# Side-chain substitutions in a minibinder against an archaeal DUF192 protein

A loop phenylalanine, with a second phenylalanine directly beside it, marks the aromatic-rich site on this target, a DUF192 domain-containing protein from Archaea. All structures and binding effects described here are predicted by computation, and none is measured experimentally.

Target sequence: MKLKINNEFYEFTLCNTFFSKFKGLMFSKKKNLLFSFPVKTKPLIHMFFVFYPITIITLDESYRILEYKYIYPFQLFLPKYKVKYILEIPKKIEANKVFFIDKAY

Starting binder sequence: DKEFEAIKEMFRNGPEENPEQGKIASDYLSSGRYERAKASAFKIAEEEDEDVRKQIYDLFELMEEPKEVAKEMEAANQ

Backbone model:
Amino acid sequence: MKLKINNEFYEFTLCNTFFSKFKGLMFSKKKNLLFSFPVKTKPLIHMFFVFYPITIITLDESYRILEYKYIYPFQLFLPKYKVKYILEIPKKIEANKVFFIDKAY
Amino acid sequence: DKEFEAIKEMFRNGPEENPEQGKIASDYLSSGRYERAKASAFKIAEEEDEDVRKQIYDLFELMEEPKEVAKEMEAANQ
């Protein structure tokens, strides 16, 4: 799944099941994850057994950025707002806008 | 069930593939930091609606399996 962030294309692995979201990047090499929720919610984002920092970007149903935060291994993050999507990117980036290139999920 | 076993296998294989990561994970789990993080999350959960609170409780219930696998591996290495 491709997204455009700051005029660059990024490839994301879709996580749309409970277990894929729980697993996330645990004991994994770096890759970009897209979390998709059927209904907006406030999931507790965890970094247990993730061994590098990641950028978290939360999005609403219209792909508008709600928050972003750079979090470190073993930290927890609870979004301030209910979210439809979460991007996890294992590099430090700042984003003004995100575009879904492939079919929106 | 099958997904649950896959998660357990991930926790077994991850440390074997990278023993340094395994040691960091074991040290974190034995240090009390995990239990303090859990306690903080449950306090936050009490202030959220039932949906969010349940998600937080479910997360930590599922996290107990990786913790048990780490204990089993530590005991086996003694």
């Amino acid at each position: 799944m491709k997204l455009k962030i700051n005029n660059e294309f990024y490839e994301f692995t879709l996580c749309n099941t409970f277990f894929s979201k729980f697993k996330g990047l645990m004991f994994s090499k770096k890759k970009n994850l897209l979390f998709s929720f059927p209904v907006k919610t406030k999931p507790l984002i965890h970094m247990f057994f993730v061994f590098y920092p990641i950028t978290i970007i939360t999005l609403d149903e219209s792909y508008r950025i709600l928050e972003y935060k750079y979090i470190y291994p073993f930290q927890l993050f609870l979004p301030k707002y209910k979210v439809k999507y979460i991007l996890e990117i294992p590099k430090k980036i700042e984003a003004n806008k995100v575009f879904f290139i492939d079919k929106a999920y | 069930d099958k997904e649950f076993e896959a998660i357990k296998e991930m926790f077994r294989n991850g440390p074997e593939e990278n023993p340094e990561q395994g040691k960091i994970a074991s040290d974190y789990l034995s240090s009390g930091r995990y239990e303090r993080a859990k306690a903080s999350a449950f306090k936050i959960a009490e202030e959220e609606d039932e949906d969010v609170r349940k998600q937080i409780y479910d997360l930590f219930e599922l996290m107990e399996e990786p913790k048990e696998v780490a204990k089993e591996m530590e005991a086996a290495n003694q």

That residue, target Phe48, meets Tyr28, Tyr34, Phe60 and Met63 of the binder, a 78-residue protein with four helices. Each trial modifies the reference, meaning the best design so far, and is compared with it. Substitutions carry forward only when a variant becomes the reference.

## Trial 1: F4M and I7W

In binder helix 1, Phe4 grazes target Phe19, while Ile7 rests against target Phe19 and Phe22. The variant ranks level with the reference. Trp7 extends its reach to target Met26, Phe27 and Phe49, but binder Met10 loses Met26, so the larger ring may mostly redistribute the packing.

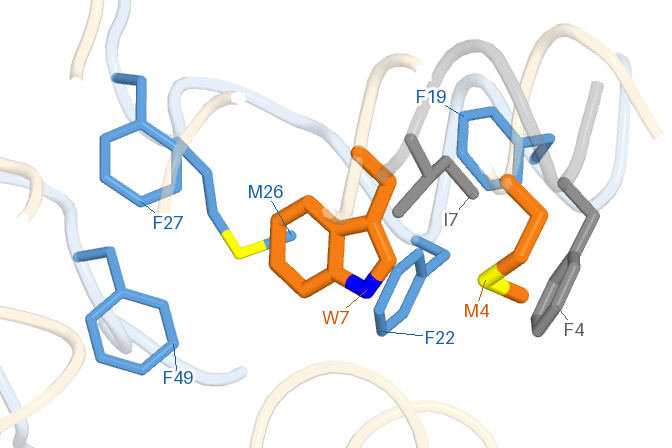
F4M and I7W near target Phe19, Phe22 and Phe27, with old side chains gray, new ones orange and target residues blue. Here and below, any dashes link polar atoms that lie close in one sampled model; the discussion ignores those that don't recur across predictions.

## Trial 2: F11R and Q55R

Binder Phe11, in helix 1, touches target Met26, Phe27 and Phe49, and Gln55, in helix 4, hydrogen-bonds to target Thr41. Predicted affinity is essentially unchanged. Arg11 finds no lasting partner, and Arg55 bonds to the backbone of target Lys42. The binder shifts, gaining contacts with target Phe51 that may offset the losses.

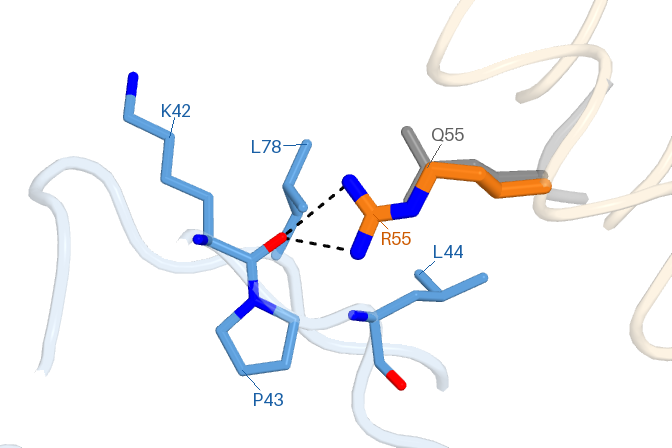
Q55R near target Lys42, Pro43 and Leu44, with the old binder overlaid on the new placement.

## Trial 3: A37V and M63I

Binder Ala37, in helix 3, only just reaches target Leu76, while Met63, in helix 4, contacts target Phe22, Met26 and Phe48. The ranking hardly moves. Val37 meets target Phe48 and Leu76, and Ile63 exchanges target Met26 for Phe49. These nonpolar substitutions may each be neutral, or their effects may cancel.

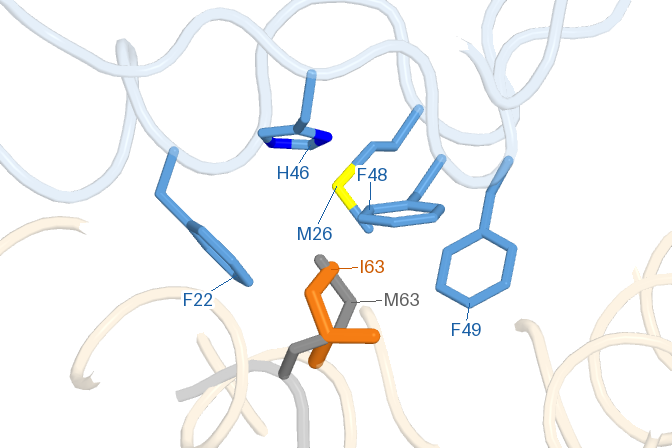
M63I among target Phe22, Met26, Phe48 and Phe49.

## Trial 4: E3A and M63K

Binder Glu3, in helix 1, lies against target Phe19, and Met63 sits among target Phe22, Met26 and Phe48. Predicted affinity decreases sharply. The complex cannot be modelled reliably, so the new contacts are unknown. Burying a lysine charge among nonpolar groups is a plausible cause, although E3A may contribute.

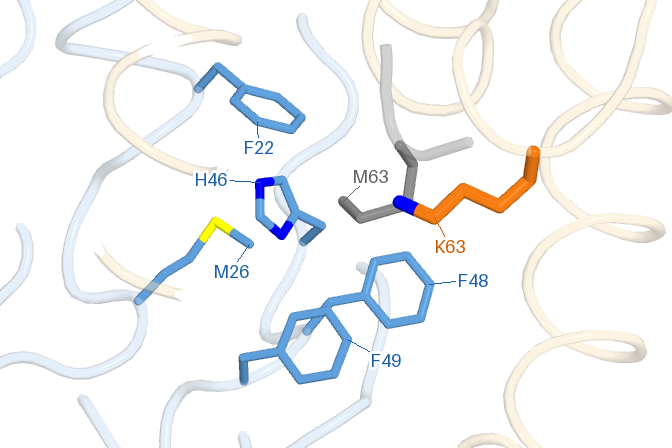
M63K near target Phe22, Met26 and Phe48, with the variant overlaid on the reference placement.

## Trial 5: F11D

Aspartate replaces the binder ring that contacts target Met26, Phe27 and Phe49. The design ranks about the same. Asp11 makes no persistent contact, and the binder moves, bringing its Ala25 to target Phe51 and its Ala37 to target Phe48. As in trial 2, repositioning seems to compensate for losing Phe11.

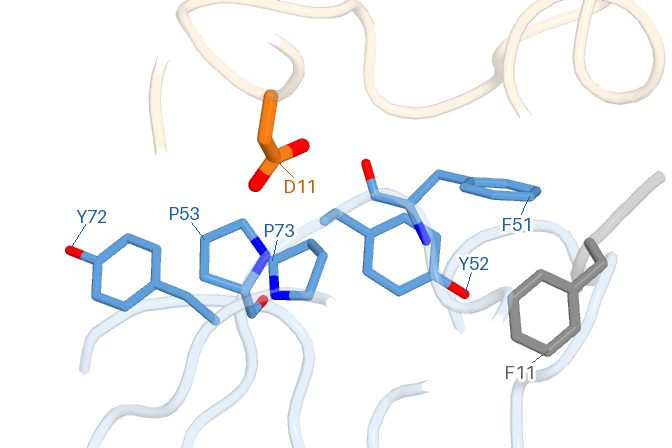
F11D with target Phe51, Tyr52 and Tyr72, the old binder overlaid on the new placement.

## Trial 6: A37L

The methyl group of binder Ala37 makes only glancing contact with target Leu76. With leucine there, predicted affinity increases, and the variant becomes the reference. Leu37 lies against both Phe48 and Leu76 of the target, probably filling nonpolar space that alanine leaves open. Valine reaches the same partners without benefit in trial 3, perhaps because it is shorter or because M63I accompanies it.

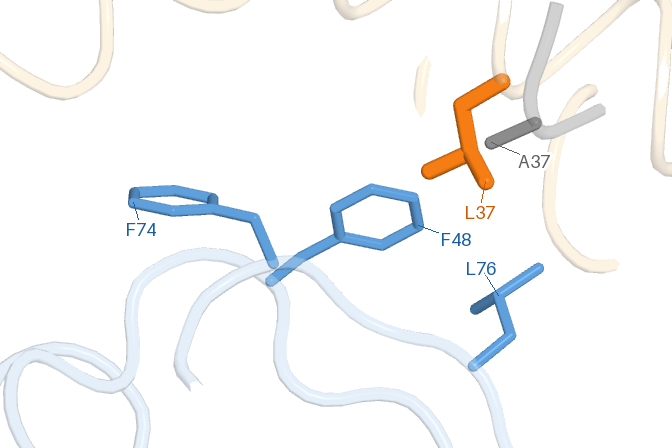
A37L beside target Phe48, Phe74 and Leu76.

## Trial 7: A6E

Binder Ala6, in helix 1, has no regular partner on the target. Predicted affinity holds steady. Glu6 merely brushes target Lys23, and opposite charges that meet so loosely probably contribute little.

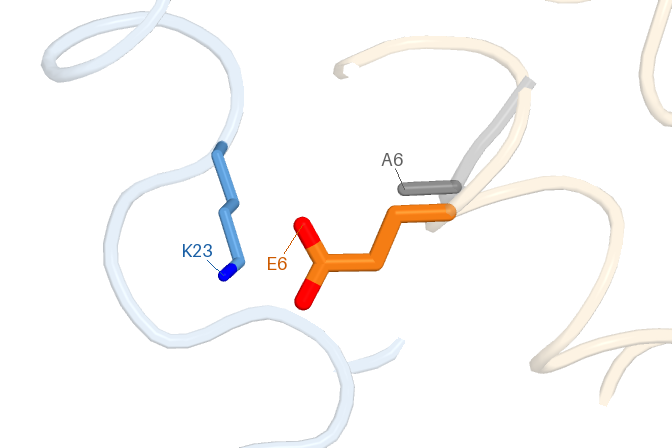
A6E near target Lys23.

## Trial 8: L37R and A41N

In binder helix 3, Leu37 contacts target Phe48 and Leu76, and Ala41 skims that same leucine. The variant ranks lower. Arg37 turns to target Phe74 and Gln75, hydrogen-bonding to the Phe74 backbone, while Asn41 meets target Leu76. The new bond may not repay the lost nonpolar packing, though the two substitutions are not separated.

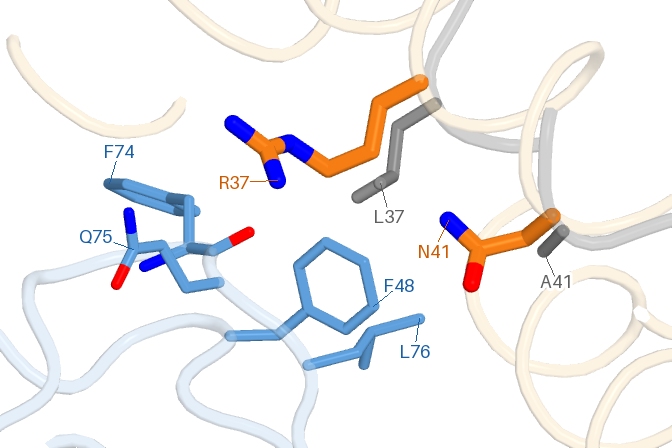
L37R and A41N with target Phe48, Phe74, Gln75 and Leu76.

## Trial 9: M10A and M63P

In the reference, binder Met10 of helix 1 touches target Phe27, and Met63 touches target Phe22, Phe48 and Phe49. This pair ranks far worse, and no dependable bound arrangement emerges. Proline lacks the backbone hydrogen that a helix uses for bonding and may distort helix 4, while shortening Met10 could cost further packing.

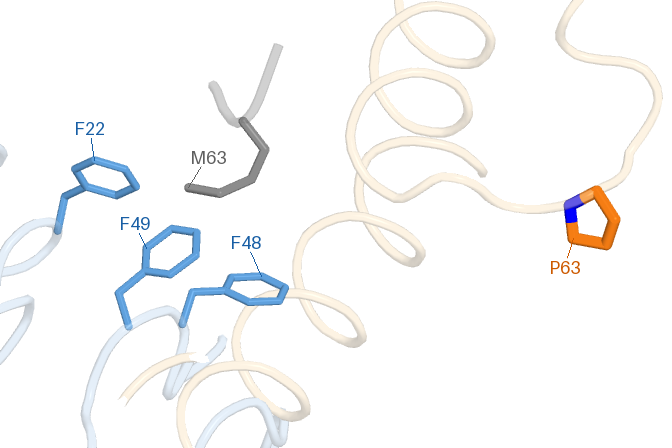
M63P near target Phe22, Phe48 and Phe49, with the variant overlaid on the reference placement.

## Trial 10: E3V

Binder Glu3 leans on target Phe19. Valine leaves predicted affinity about where it is. Val3 contacts target Phe18 instead, and other helix 1 residues trade partners, suggesting that this end of the interface accepts several comparable arrangements.

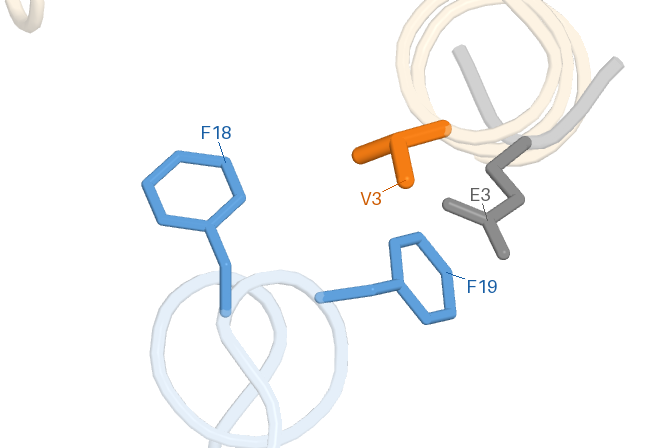
E3V near target Phe18 and Phe19, with the old binder overlaid on the new placement.

## Trial 11: G14F and V69I

Neither Gly14 in binder helix 1 nor Val69 in helix 4 keeps in contact with the target. Predicted affinity increases greatly, and both substitutions enter the reference. Phe14 settles against target Phe27 and Phe51, whereas Ile69 stays off the interface. Added aromatic packing is a plausible explanation, as is replacing a flexible glycine in a helix. Ile69 could also help through the fold, and neither substitution is tested alone.

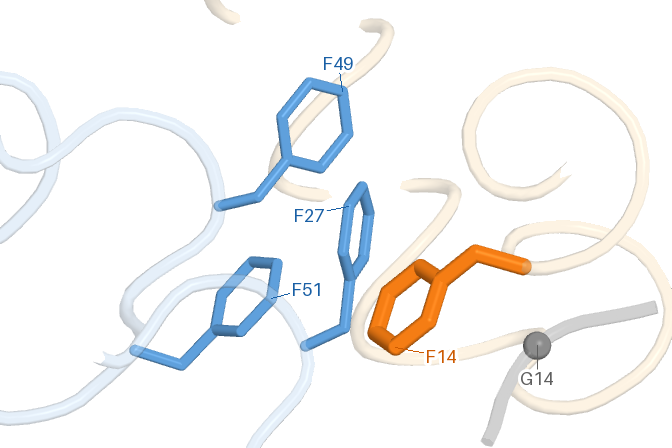
G14F with target Phe27, Phe49 and Phe51.

## Trial 12: Q21R and A25S

In binder helix 2, Gln21 touches target Phe51, and Ala25 nestles among target Phe49, Phe51 and Phe74. The design ranks worse. Arg21 keeps its partner, but Ser25 retains only Phe49, which binder Leu29 no longer reaches. A hydroxyl, a charge or both may be poorly suited to this aromatic patch.

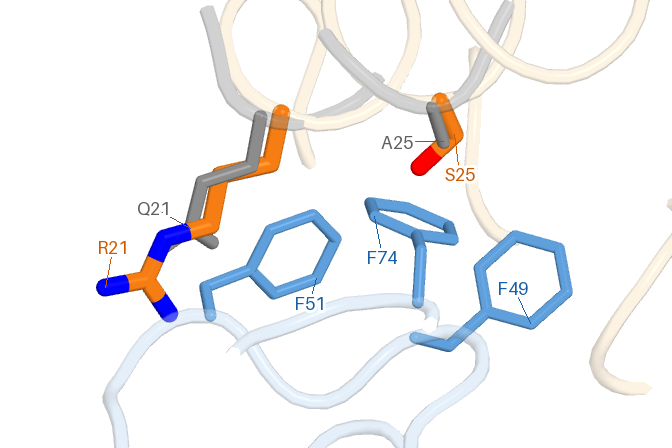
Q21R and A25S beside target Phe49, Phe51 and Phe74.

## Trial 13: L37F

A ring replaces the binder leucine that rests on target Phe48 and Leu76. Predicted affinity decreases. Phe37 keeps both partners and adds target Gln75, but binder Glu48 loses its salt bridge to target Lys42, and binder Met63 parts from target Phe49. The rigid ring may be too bulky to fit without disturbing other contacts.

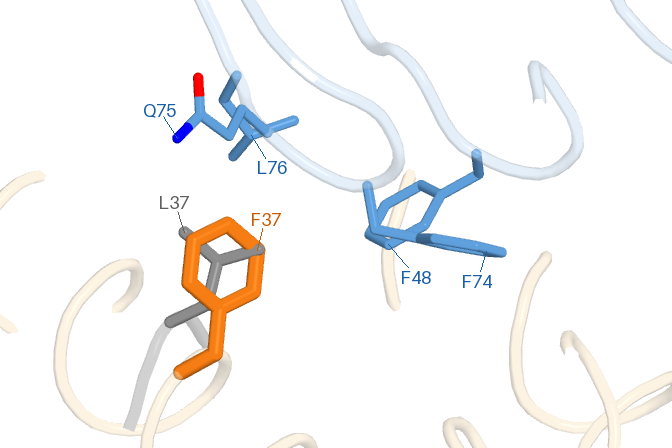
L37F among target Phe48, Gln75 and Leu76.

## Trial 14: A6E and Q21L

Binder Ala6 lacks a consistent target contact, while Gln21 lies on target Phe51. The variant ranks higher and becomes the reference. Glu6 only grazes target Phe19, and Leu21 stays on Phe51. Because A6E alone is neutral on an earlier reference in trial 7, Q21L is the likelier contributor, presumably because a hydrocarbon suits the ring better than a polar amide does.

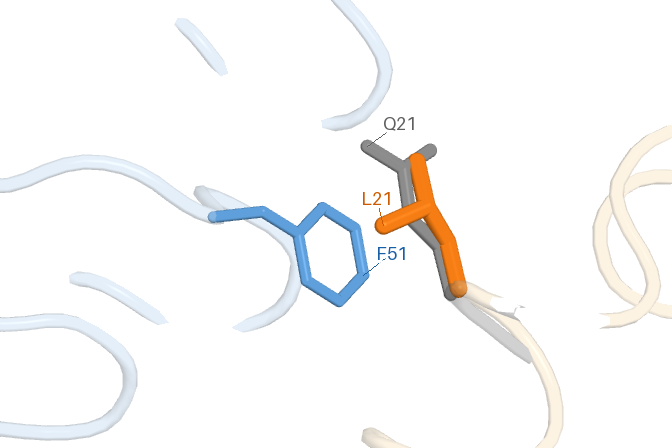
Q21L beside target Phe51.

## Trial 15: E3D and I44P

Binder Glu3 contacts target Phe19, and Ile44, in helix 3, lightly touches target Leu78. Predicted affinity decreases steeply. Asp3 retains Phe19 and Pro44 has no stable partner, changes too small to explain the result. Proline may instead disrupt helix 3, although an effect of E3D is not excluded.

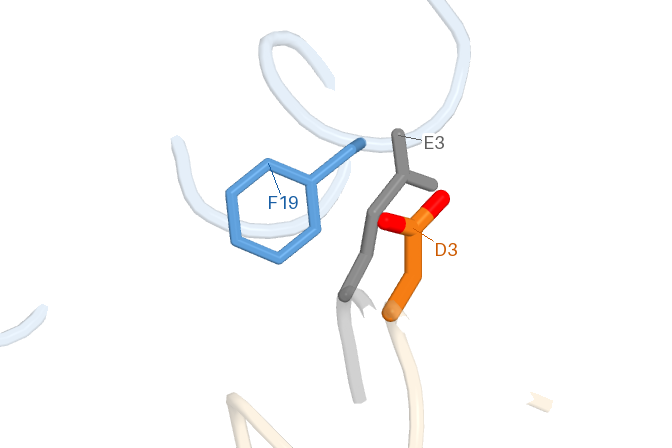
E3D beside target Phe19.

## Trial 16: I7M and L37N

Binder Ile7 meets target Phe19 and Phe22, while Leu37 covers target Phe48 and Leu76. The variant ranks far lower. Met7 keeps the same partners, but Asn37 loses Phe48 and only skims target Phe74 and Leu76. Lost nonpolar packing at position 37 would agree with trial 8, though I7M may share responsibility, since binder Phe4 also leaves target Phe18 and Phe22.

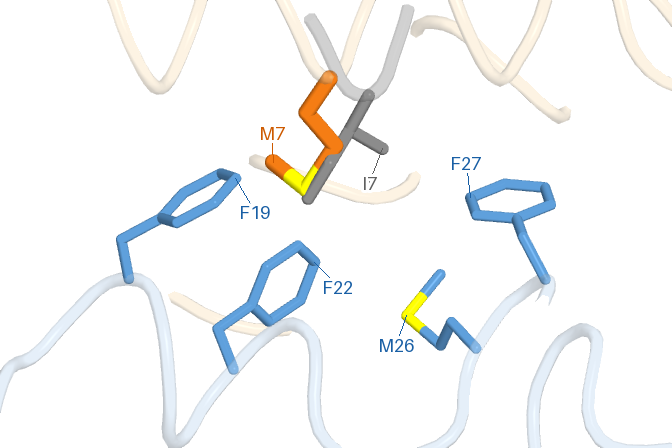
I7M near target Phe19, Phe22, Met26 and Phe27.

## The resulting design and what the predictions favor

The best design comes from trial 14. It carries A6E, G14F, Q21L, A37L and V69I, ranks far better than the starting binder and has a confidently modelled interface.

Final binder sequence: DKEFEEIKEMFRNFPEENPELGKIASDYLSSGRYERLKASAFKIAEEEDEDVRKQIYDLFELMEEPKEIAKEMEAANQ

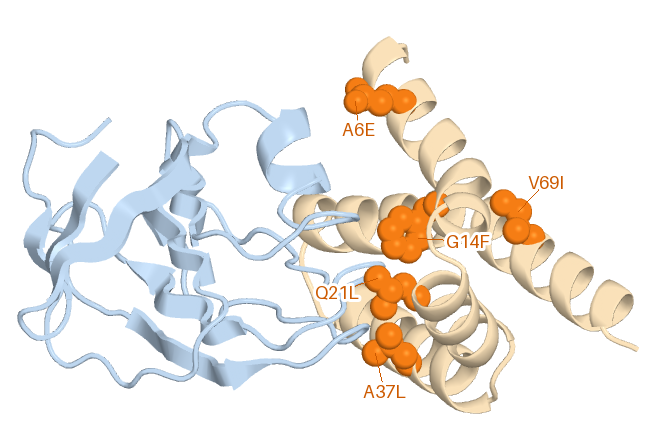
The final complex, with the target pale blue, the binder pale orange and side chains that differ from the start as orange spheres.

The predictions favor nonpolar side chains sized to fit the target's phenylalanines. The clearest case is binder position 37, facing target Phe48 and Leu76, where leucine outranks both alanine and phenylalanine. Around target Phe51, the favored combination is binder Phe14, Leu21 and a small Ala25, though this evidence comes from paired substitutions.

Binder Phe4 and Ile7 cover the target's helical phenylalanines, and binder Tyr34, Leu59, Phe60 and Met63 surround target Phe48. Polar links join binder Glu48 to target Lys42 and binder Gln55 to the target backbone. Binder positions 3, 6 and 11 tolerate the single substitutions tried, although replacing Phe11 shifts the binder.

The predictions disfavor variants that put polar or charged groups at binder positions 25, 37 or 63, or proline in helices 3 and 4, each seen alongside a second substitution. Reaching more target residues is not enough by itself: the higher-ranking designs match the site in both shape and nonpolar character.